# Fitting a minibinder to a Chitinophaga ATPase

The site on this Chitinophaga ATPase poses a mixed chemical problem. Its helices present leucines, phenylalanines and alanines, while acidic side chains and loop backbone lie close by. A binder has to cover the greasy surface without stripping water from polar groups that it cannot then satisfy.

Target sequence: MHPQKIITNTEGKIMEPTSYDLALEAICIKGKEIYGPGYKITSETEPVILKLLTWFLLDEARAAKEGISLNKGILLAGPIGCGKSALMRIFRSLASEVLPFAMISCDQVSLDFAKHGAVAIEQLTTRSFSVNDRPLARCFENLGHEGNLSHYGDKTDLMRMILSVRYDLFIKYGMLTHITTNLDPAEIEERYGYRIRSCMREMFNIIAFPASSPDLRK

Starting binder, 63 residues: SVSDLLDPDVEYTDEELAIAEDAYAALVRTFGEAGVANPLNRDFLRSVMELHVRAVVERNARR

Predicted complex (target, then binder):
Amino acid sequence: MHPQKIITNTEGKIMEPTSYDLALEAICIKGKEIYGPGYKITSETEPVILKLLTWFLLDEARAAKEGISLNKGILLAGPIGCGKSALMRIFRSLASEVLPFAMISCDQVSLDFAKHGAVAIEQLTTRSFSVNDRPLARCFENLGHEGNLSHYGDKTDLMRMILSVRYDLFIKYGMLTHITTNLDPAEIEERYGYRIRSCMREMFNIIAFPASSPDLRK
Amino acid sequence: SVSDLLDPDVEYTDEELAIAEDAYAALVRTFGEAGVANPLNRDFLRSVMELHVRAVVERNARR
């Protein structure tokens, strides 16, 4: 069949909304409930939200077209202040029973380690299973939080270890990991090393906000 | 059916049910009957349905 022209008003009626229009409406409504009436889906955020919707709605056909694997976690990348973690919280609230994931900042990981030592790391890695032995999905927020490439040996070493162990558990059991970060791939490799960057390529769908946000790169 | 995406503990008005049927038809057009019935999607699709029904009722009430 040849490419089709856009079908317009063949019956004299306005086209009905699509399921993605309904899903975008739900995101906007939930965003306003969580973050206030000023929350809006913008031209910069809508493409990102559509890719996340493809993943969370388990849309196999669209995922294949967009190069999204429904068997990998999400790495949501973008500049500081673009709303990465807020968006992940909105999606978590809509999918809390079937696709649950806990969220923890990379800074909080360090605080938990200071309090509980290795037990805190084990809870995020080798013990990250439900009482029914299902692997628990987790989102680590603000990977490389000090984003200016300052070296925090303990924080960097902790997240390197956590990601390495969770990669093994992803391979063995399908354990999903999500990340929000303002780092680009070169910054990730510089900070965490080639091996971790390689693991992350296998673990994640990379979904990025446009670099065209108002922040200047001068 | 549409009832699979509605809260069984809620009594819906005829207006709400009509709105839900239209939204359900849109979901079926995109995902097919099998996709809408997928239990892995159900939590998300129920949330979409409930928020849509609420939004349309509120919009209609403002008129």
């Amino acid at each position: 069949m040849h490419p089709q022209k856009i079908i317009t008003n063949t019956e004299g009626k306005i086209m009905e909304p699509t399921s993605y229009d309904l899903a975008l409406e739900a995101i906007c409504i939930k965003g306003k409930e969580i973050y206030g009436p000023g929350y809006k889906i913008t031209s910069e955020t809508e493409p990102v939200i559509l890719k996340l919707l493809t993943w969370f709605l388990l849309d196999e056909a669209r995922a294949a077209k967009e190069g999204i694997s429904l068997n990998k976690g999400i790495l949501l990348a973008g500049p500081i202040g673009c709303g990465k973690s807020a968006l992940m919280r909105i999606f978590r609230s809509l999918a809390s029973e079937v696709l649950p994931f806990a969220m923890i900042s990379c800074d909080q990981v360090s605080l938990d380690f200071a309090k509980h030592g290795a037990v805190a790391i084990e809870q995020l890695t080798t013990r990250s299973f439900s009482v029914n032995d299902r692997p628990l999905a987790r989102c680590f927020e603000n990977l490389g939080h000090e984003g200016n490439l300052s070296h925090y040996g303990d924080k960097t070493d902790l997240m390197r270890m956590i990601l390495s162990v969770r990669y093994d558990l992803f391979i063995k059991y399908g354990m999903l990991t999500h990340i929000t970060t303002n780092l680009d791939p070169a910054e990730i490799e510089e900070r965490y090393g080639y091996r971790i960057r390689s693991c992350m390529r296998e673990m994640f769908n990379i979904i990025a906000f446009p670099a065209s946000s108002p922040d200047l790169r001068k | 059916s549409v009832s699979d995406l509605l809260d069984p503990d809620v009594e819906y008005t005829d207006e709400e049910l009509a709105i839900a049927e239209d939204a359900y038809a849109a979901l079926v057009r995109t995902f097919g009957e099998a996709g809408v019935a997928n239990p892995l999607n159900r939590d998300f699709l129920r949330s979409v349905m409930e928020l849509h029904v609420r939004a349309v009722v509120e919009r209609n009430a403002r008129r």

Every structure and outcome here comes from computation, and no binding has been measured.

At the start, the binder's first helix lies against target S19 and Y20. Its third helix crosses the nonpolar patch, where binder F44 sits among target L53, F56, L57, F91, L94 and A95. Mutations always refer to the binder, and each trial is made on and compared with the incumbent, the best design so far.

## 1. A55S

The calculation is indifferent to A55S. On the third helix, alanine only grazes target E25 and I29, whereas serine donates a hydrogen bond to E25. That bond may merely repay the cost of displacing water. The starting design remains the incumbent.

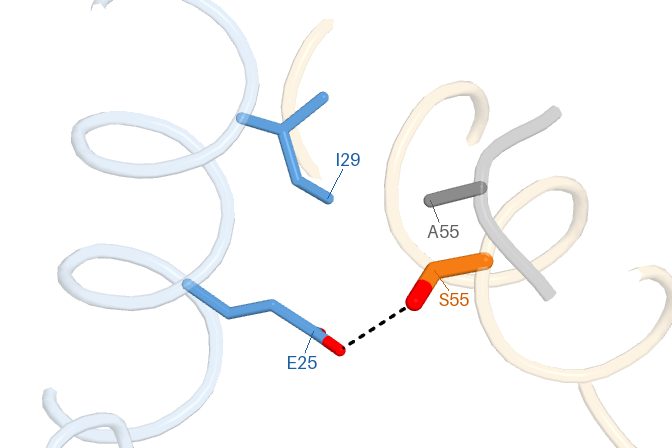
A55S beside target E25 and I29, with the old side chain in gray, the new in orange and target residues in blue. Dashes in these pictures mark polar contacts in a single prediction; the text goes by what most predictions agree on, which may be fewer bonds.

## 2. A23L/N41K/D43F/A55G

A23L/N41K/D43F/A55G is strongly disfavored by the calculation. Binder K41 loses the asparagine's hydrogen bond to the target L57 backbone, and F43 loses the aspartate's bond to the target E97 backbone. Binder L23 now rests on target L22, while G55 only brushes target I29. The lost bonds are plausible causes, but no mutation can be singled out.

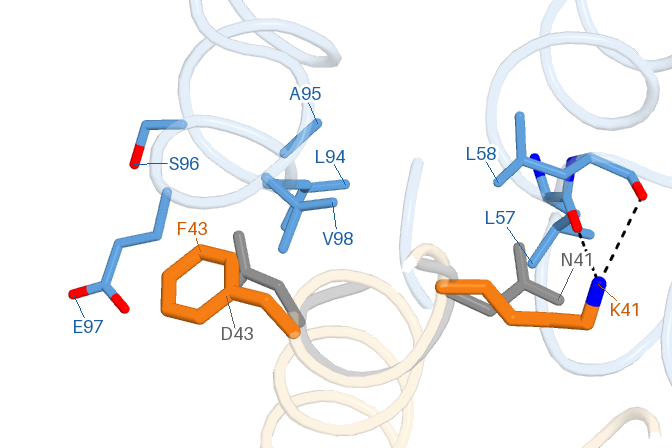
D43F and N41K near target L57, L58, E97 and V98.

## 3. R29E

R29E leaves the assessment essentially unchanged, and the incumbent stays. Arginine on the first helix forms a salt bridge with target E16; glutamate gives this up and scarcely reaches target P17. Since even charge reversal is tolerated, the bridge probably contributes little.

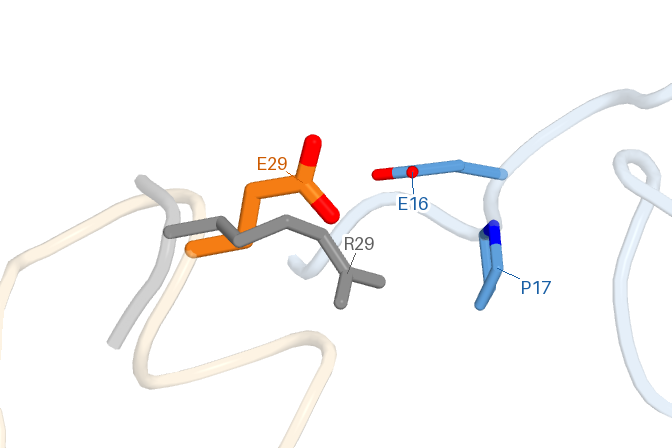
R29E with target E16 and P17.

## 4. A26F/F31Y/L40M/F44Y

The calculation strongly disfavors A26F/F31Y/L40M/F44Y. The variant has no reliable placement, so its contacts cannot be read. Tyrosine at 44 would bring a hydroxyl into the nonpolar patch, and phenylalanine at 26 adds bulk near target S19. Either could be costly, though neither is tested alone.

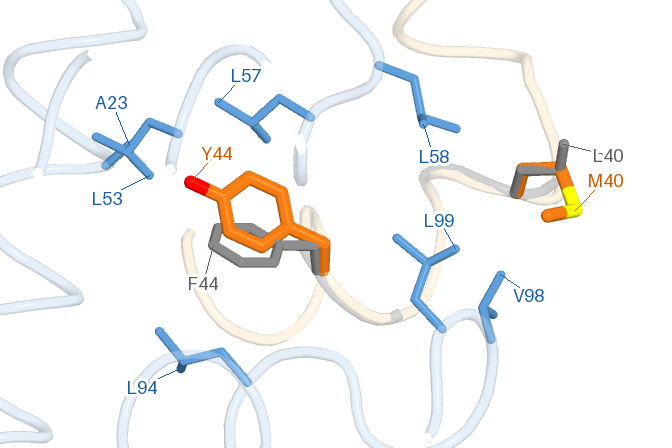
F44Y and L40M, laid onto the earlier design's pose, near target L53, L57, L58, L94 and V98.

## 5. S47N

S47N is favored by the calculation and becomes the incumbent. Both serine and asparagine lie against target L94 and hydrogen-bond to its backbone, so the contacts do not explain the gain. The longer amide may reach that backbone with better geometry.

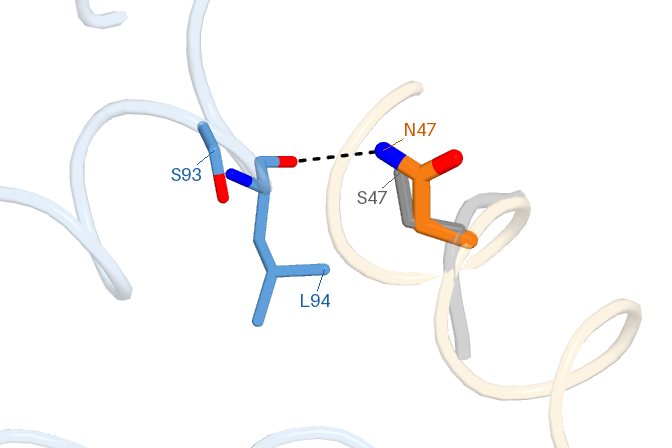
S47N beside target S93 and L94.

## 6. L51Y

With L51Y, the design is disfavored. Leucine on the third helix sits against target A26 and I29. Tyrosine keeps these contacts, extends to target K30, E33 and L94, and hydrogen-bonds to K30 and E33. More contact need not mean a better fit: the rigid ring may crowd this spot.

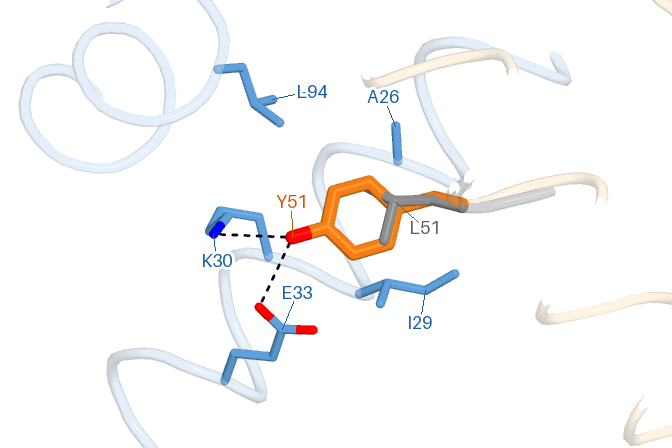
L51Y among target A26, I29, K30, E33 and L94.

## 7. L51F

L51F is heavily disfavored by the calculation. Phenylalanine touches the same target residues as tyrosine but makes no hydrogen bonds, and binder H52 stops packing against target E25. Together, these trials suggest that a ring fits poorly here, with tyrosine's hydroxyl recovering part of the cost.

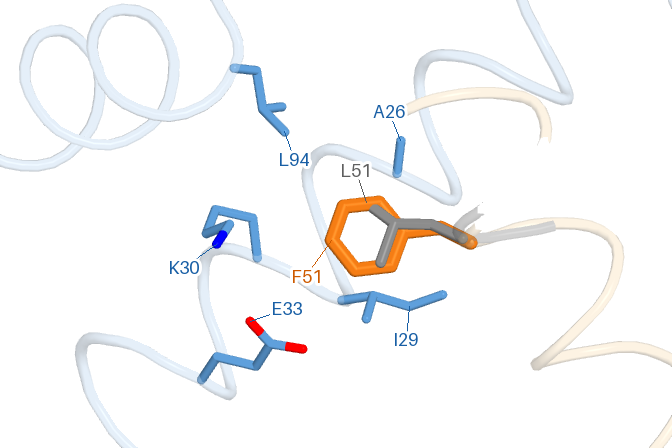
L51F among target A26, I29, K30, E33 and L94.

## 8. V48W

The calculation comes down strongly against V48W. Valine nestles against target L22, A23 and A26, whereas the tryptophan variant cannot be positioned with confidence. Small target alanines let the helices approach closely, probably leaving no room for an indole.

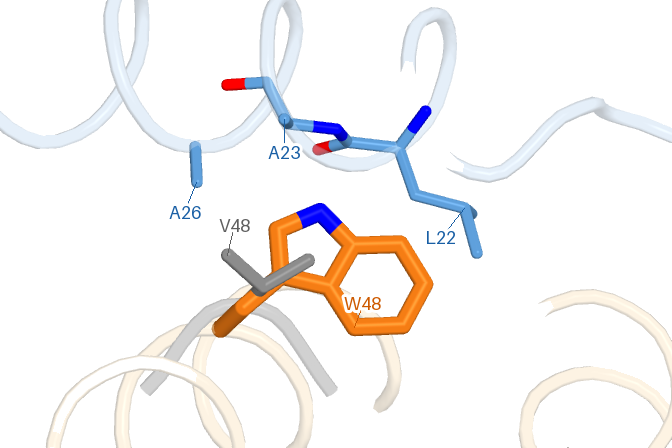
V48W, laid onto the earlier design's pose, with target L22, A23 and A26.

## 9. A26V/L27R/L51A/A55I

A26V/L27R/L51A/A55I is also strongly disfavored, and its placement is uncertain. In the incumbent, binder A26 and L27 make backbone hydrogen bonds to target S19. The mutations add bulk and charge there, shorten the side chain covering target A26 and I29, and enlarge position 55. Their effects cannot be separated.

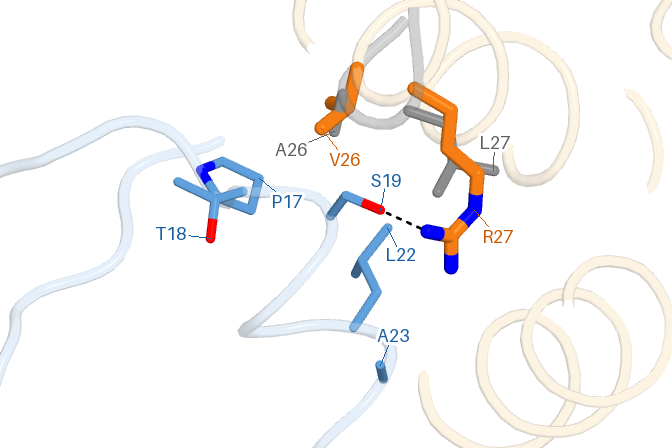
A26V and L27R near target T18, S19 and L22.

## 10. L40E

L40E alone is enough to be sharply disfavored by the calculation, leaving no dependable model of the complex. Leucine on the third helix covers target L58 and V98. A carboxylate is likely costly against these nonpolar residues, especially in an already acidic neighborhood.

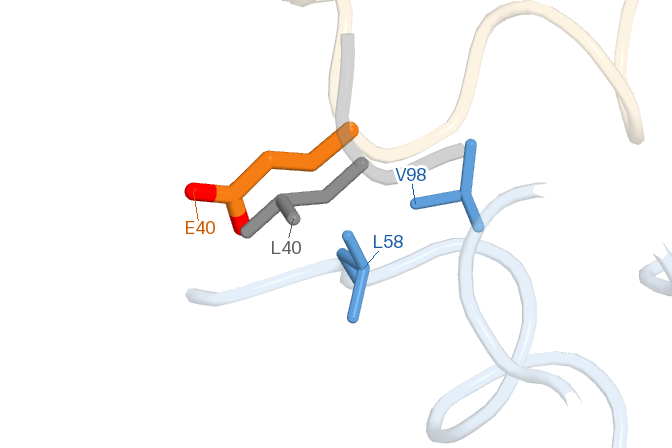
L40E with target L58 and V98.

## 11. L40H/N47D/L51I/R54K

The calculation strongly disfavors L40H/N47D/L51I/R54K, again without a trustworthy pose. Aspartate at 47 lacks the amide donor that presumably bonds to the target L94 backbone, and histidine makes position 40 more polar. The other mutations reshape the contact with target I29 and alter the partner in the salt bridge to target E33. Any could contribute.

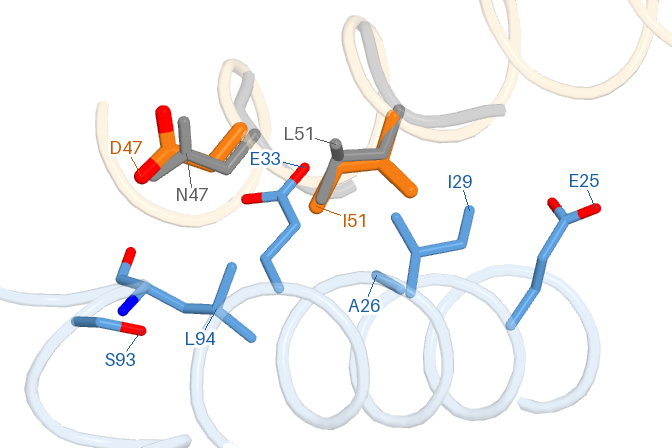
L51I and N47D, laid onto the earlier design's pose, near target A26, I29, E33 and L94.

## 12. L40Q

L40Q is disfavored, though less severely than L40E. Glutamine still lies against target L58 and V98, as leucine does. Comparing amide with carboxylate suggests that polarity carries a cost here and that negative charge adds to it.

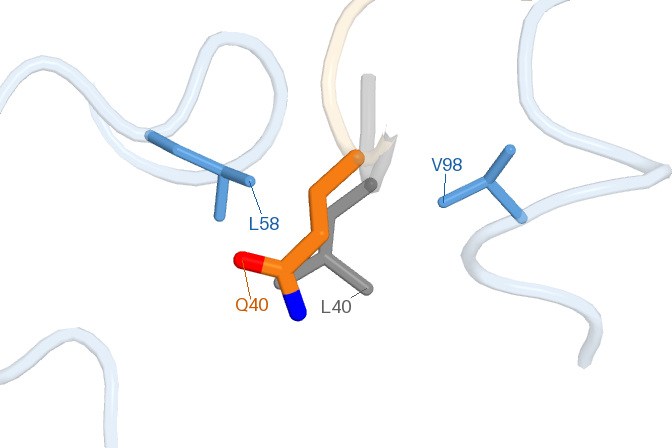
L40Q against target L58 and V98.

## 13. L40M

For L40M, the calculation has no clear preference, so the S47N design remains the incumbent. Methionine keeps the contact with target V98 but loses L58. Nonpolar character appears to matter more here than touching both residues.

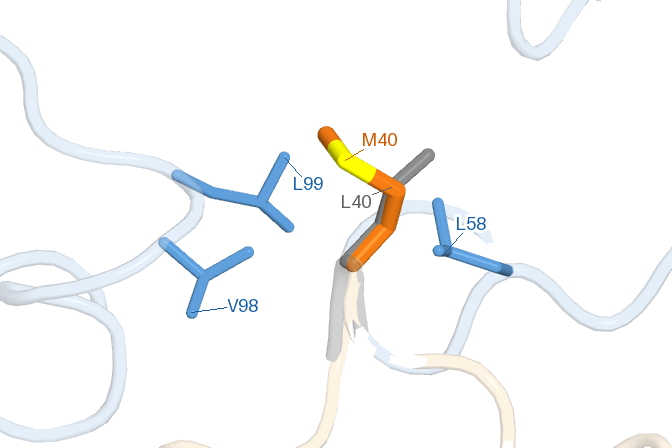
L40M near target L58, V98 and L99.

## 14. L40A/D43E/V48I/A55S

L40A/D43E/V48I/A55S is favored by the calculation, and all four mutations pass into the new incumbent. Aspartate at 43 already bonds to the backbone of target S96 and E97. The longer glutamate adds the V98 backbone and the S96 side chain, although it remains near the like charge of E97.

Binder I48 keeps valine's contacts with target L22, A23 and A26, and S55 bonds to target E25. Binder A40 largely withdraws from target L58 and V98. The richer loop bonding is an attractive explanation, but D43E is not isolated, and A55S alone was neutral in the starting design.

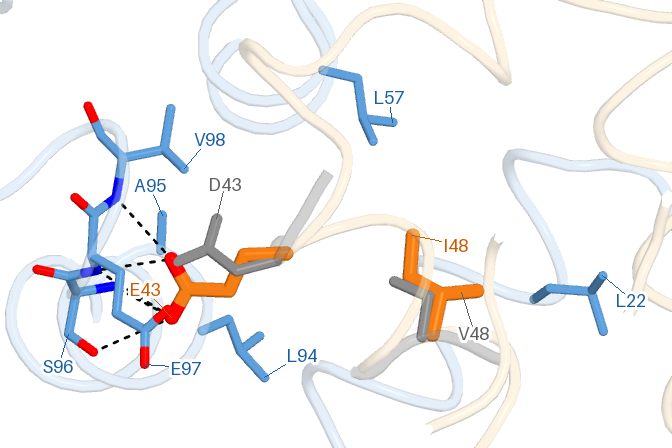
D43E and V48I with target L22, S96, E97 and V98.

## 15. A23Y

A23Y is strongly disfavored by the calculation. Alanine on the first helix barely meets target L22. Tyrosine presses against target S19 and L22 and bonds to the S19 backbone, but binder T30 loses its packing on S19, as does I48 on L22. The ring seems to displace neighbors that already fit.

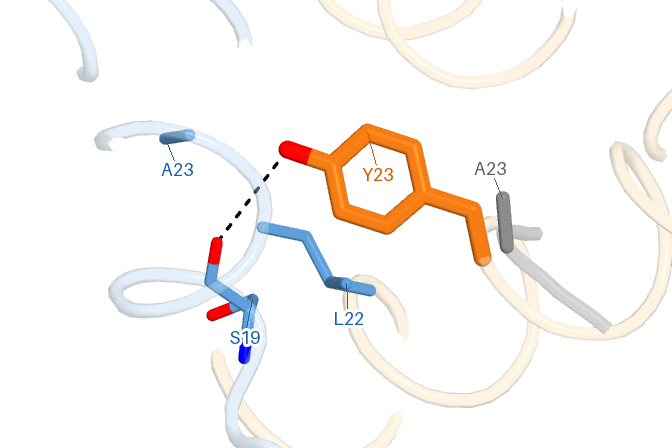
A23Y beside target S19, L22 and A23.

## 16. L51W

The calculation disfavors L51W by a wide margin. Leucine's contacts with target A26 and I29 give way to a complex that cannot be modelled confidently. As with tyrosine and phenylalanine, the ring probably demands more space than this position offers.

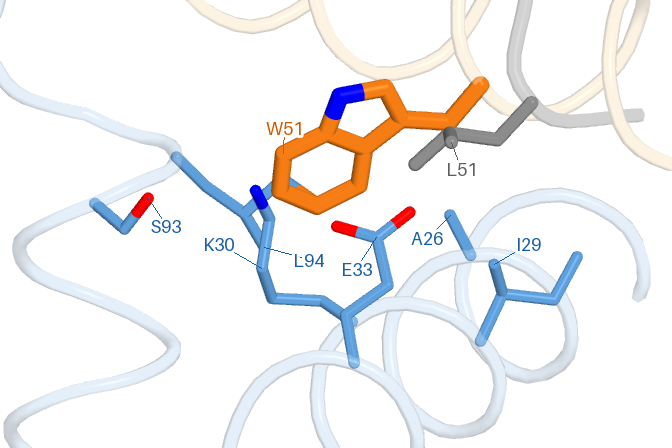
L51W near target A26, I29, K30 and E33.

## 17. F31Y/A40Y/N41A/E43K

F31Y/A40Y/N41A/E43K is heavily disfavored. Binder K43 loses glutamate's hydrogen bonds to the target S96–V98 loop, and A41 loses the bond to the target L57 backbone. Binder Y40 covers target L58 and V98, Y31 trades target D59 for Y20, and S55 releases target E25.

Lysine might seem a natural partner for target E97, but it cannot accept hydrogen bonds from backbone amides. That may matter more than charge, although the other mutations cloud the comparison.

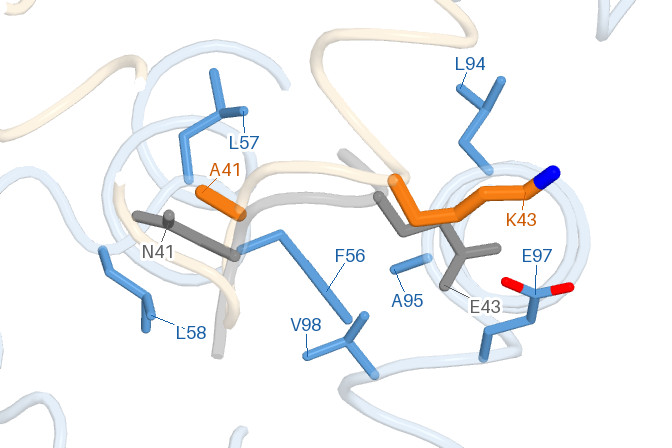
E43K and N41A near target L57, L58, E97 and V98.

## 18. N41R

The calculation favors N41R, which becomes the incumbent. Asparagine bonds to the target L57 backbone and rests on L58. Arginine rests on L57, bonds to the backbone of both, and reaches target E60 to form a salt bridge. Binder E43 also gains packing against target V98. The guanidinium's reach and multiple donors probably suit this cluster of acceptors.

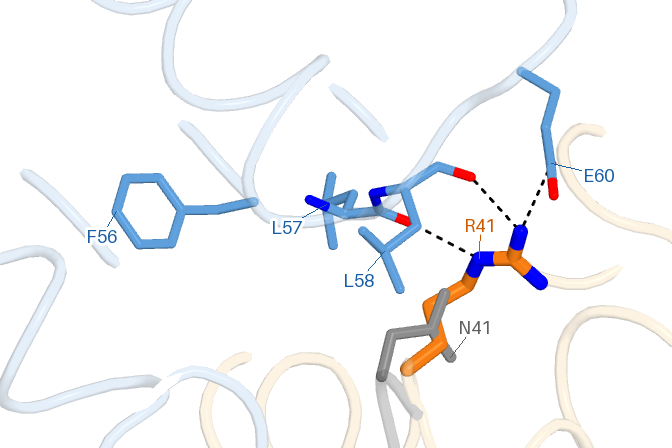
N41R with target F56, L57, L58 and E60.

## The resulting design

The best design overall carries L40A/N41R/D43E/S47N/V48I/A55S. It is strongly favored over the start, and its interface is predicted with confidence.

Final sequence: SVSDLLDPDVEYTDEELAIAEDAYAALVRTFGEAGVANPARREFLRNIMELHVRSVVERNARR

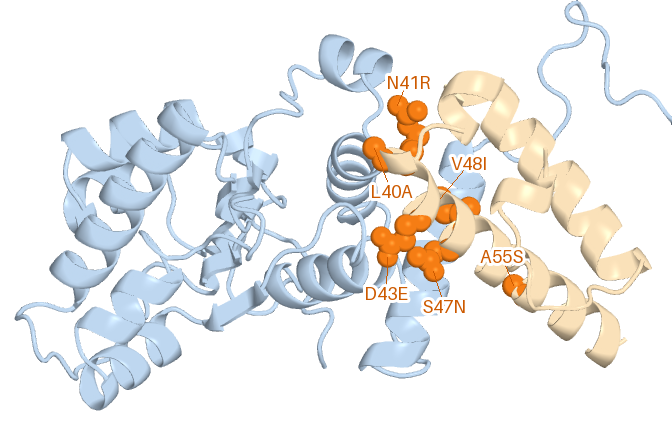
The final complex, with the target in pale blue, the binder in pale orange and side chains that differ from the start as orange spheres.

## What this target wants from a binder

The predictions favor a close-fitting nonpolar center on the binder's third helix. F44 occupies the patch around target L57, F91 and L94, though it is never varied alone. Valine or isoleucine at 48 and leucine at 51 suit the target helix bearing L22, A26 and I29.

Around this center, they favor side chains that bond to target backbone: arginine at 41, which also pairs with target E60, and asparagine at 47. Glutamate at 43 fits the target S96–V98 loop, though its support comes only from combined mutations.

On the first helix, binder L27 and T30 meet target S19, and F31 covers target L57 and D59. The charge at 29 and the choice of alanine or serine at 55 appear to matter little.

The predictions favor keeping position 40 nonpolar, avoiding glutamine and especially glutamate. They also argue against tyrosine at 23, tryptophan at 48 and aromatic rings at 51, even where the larger side chain adds contacts.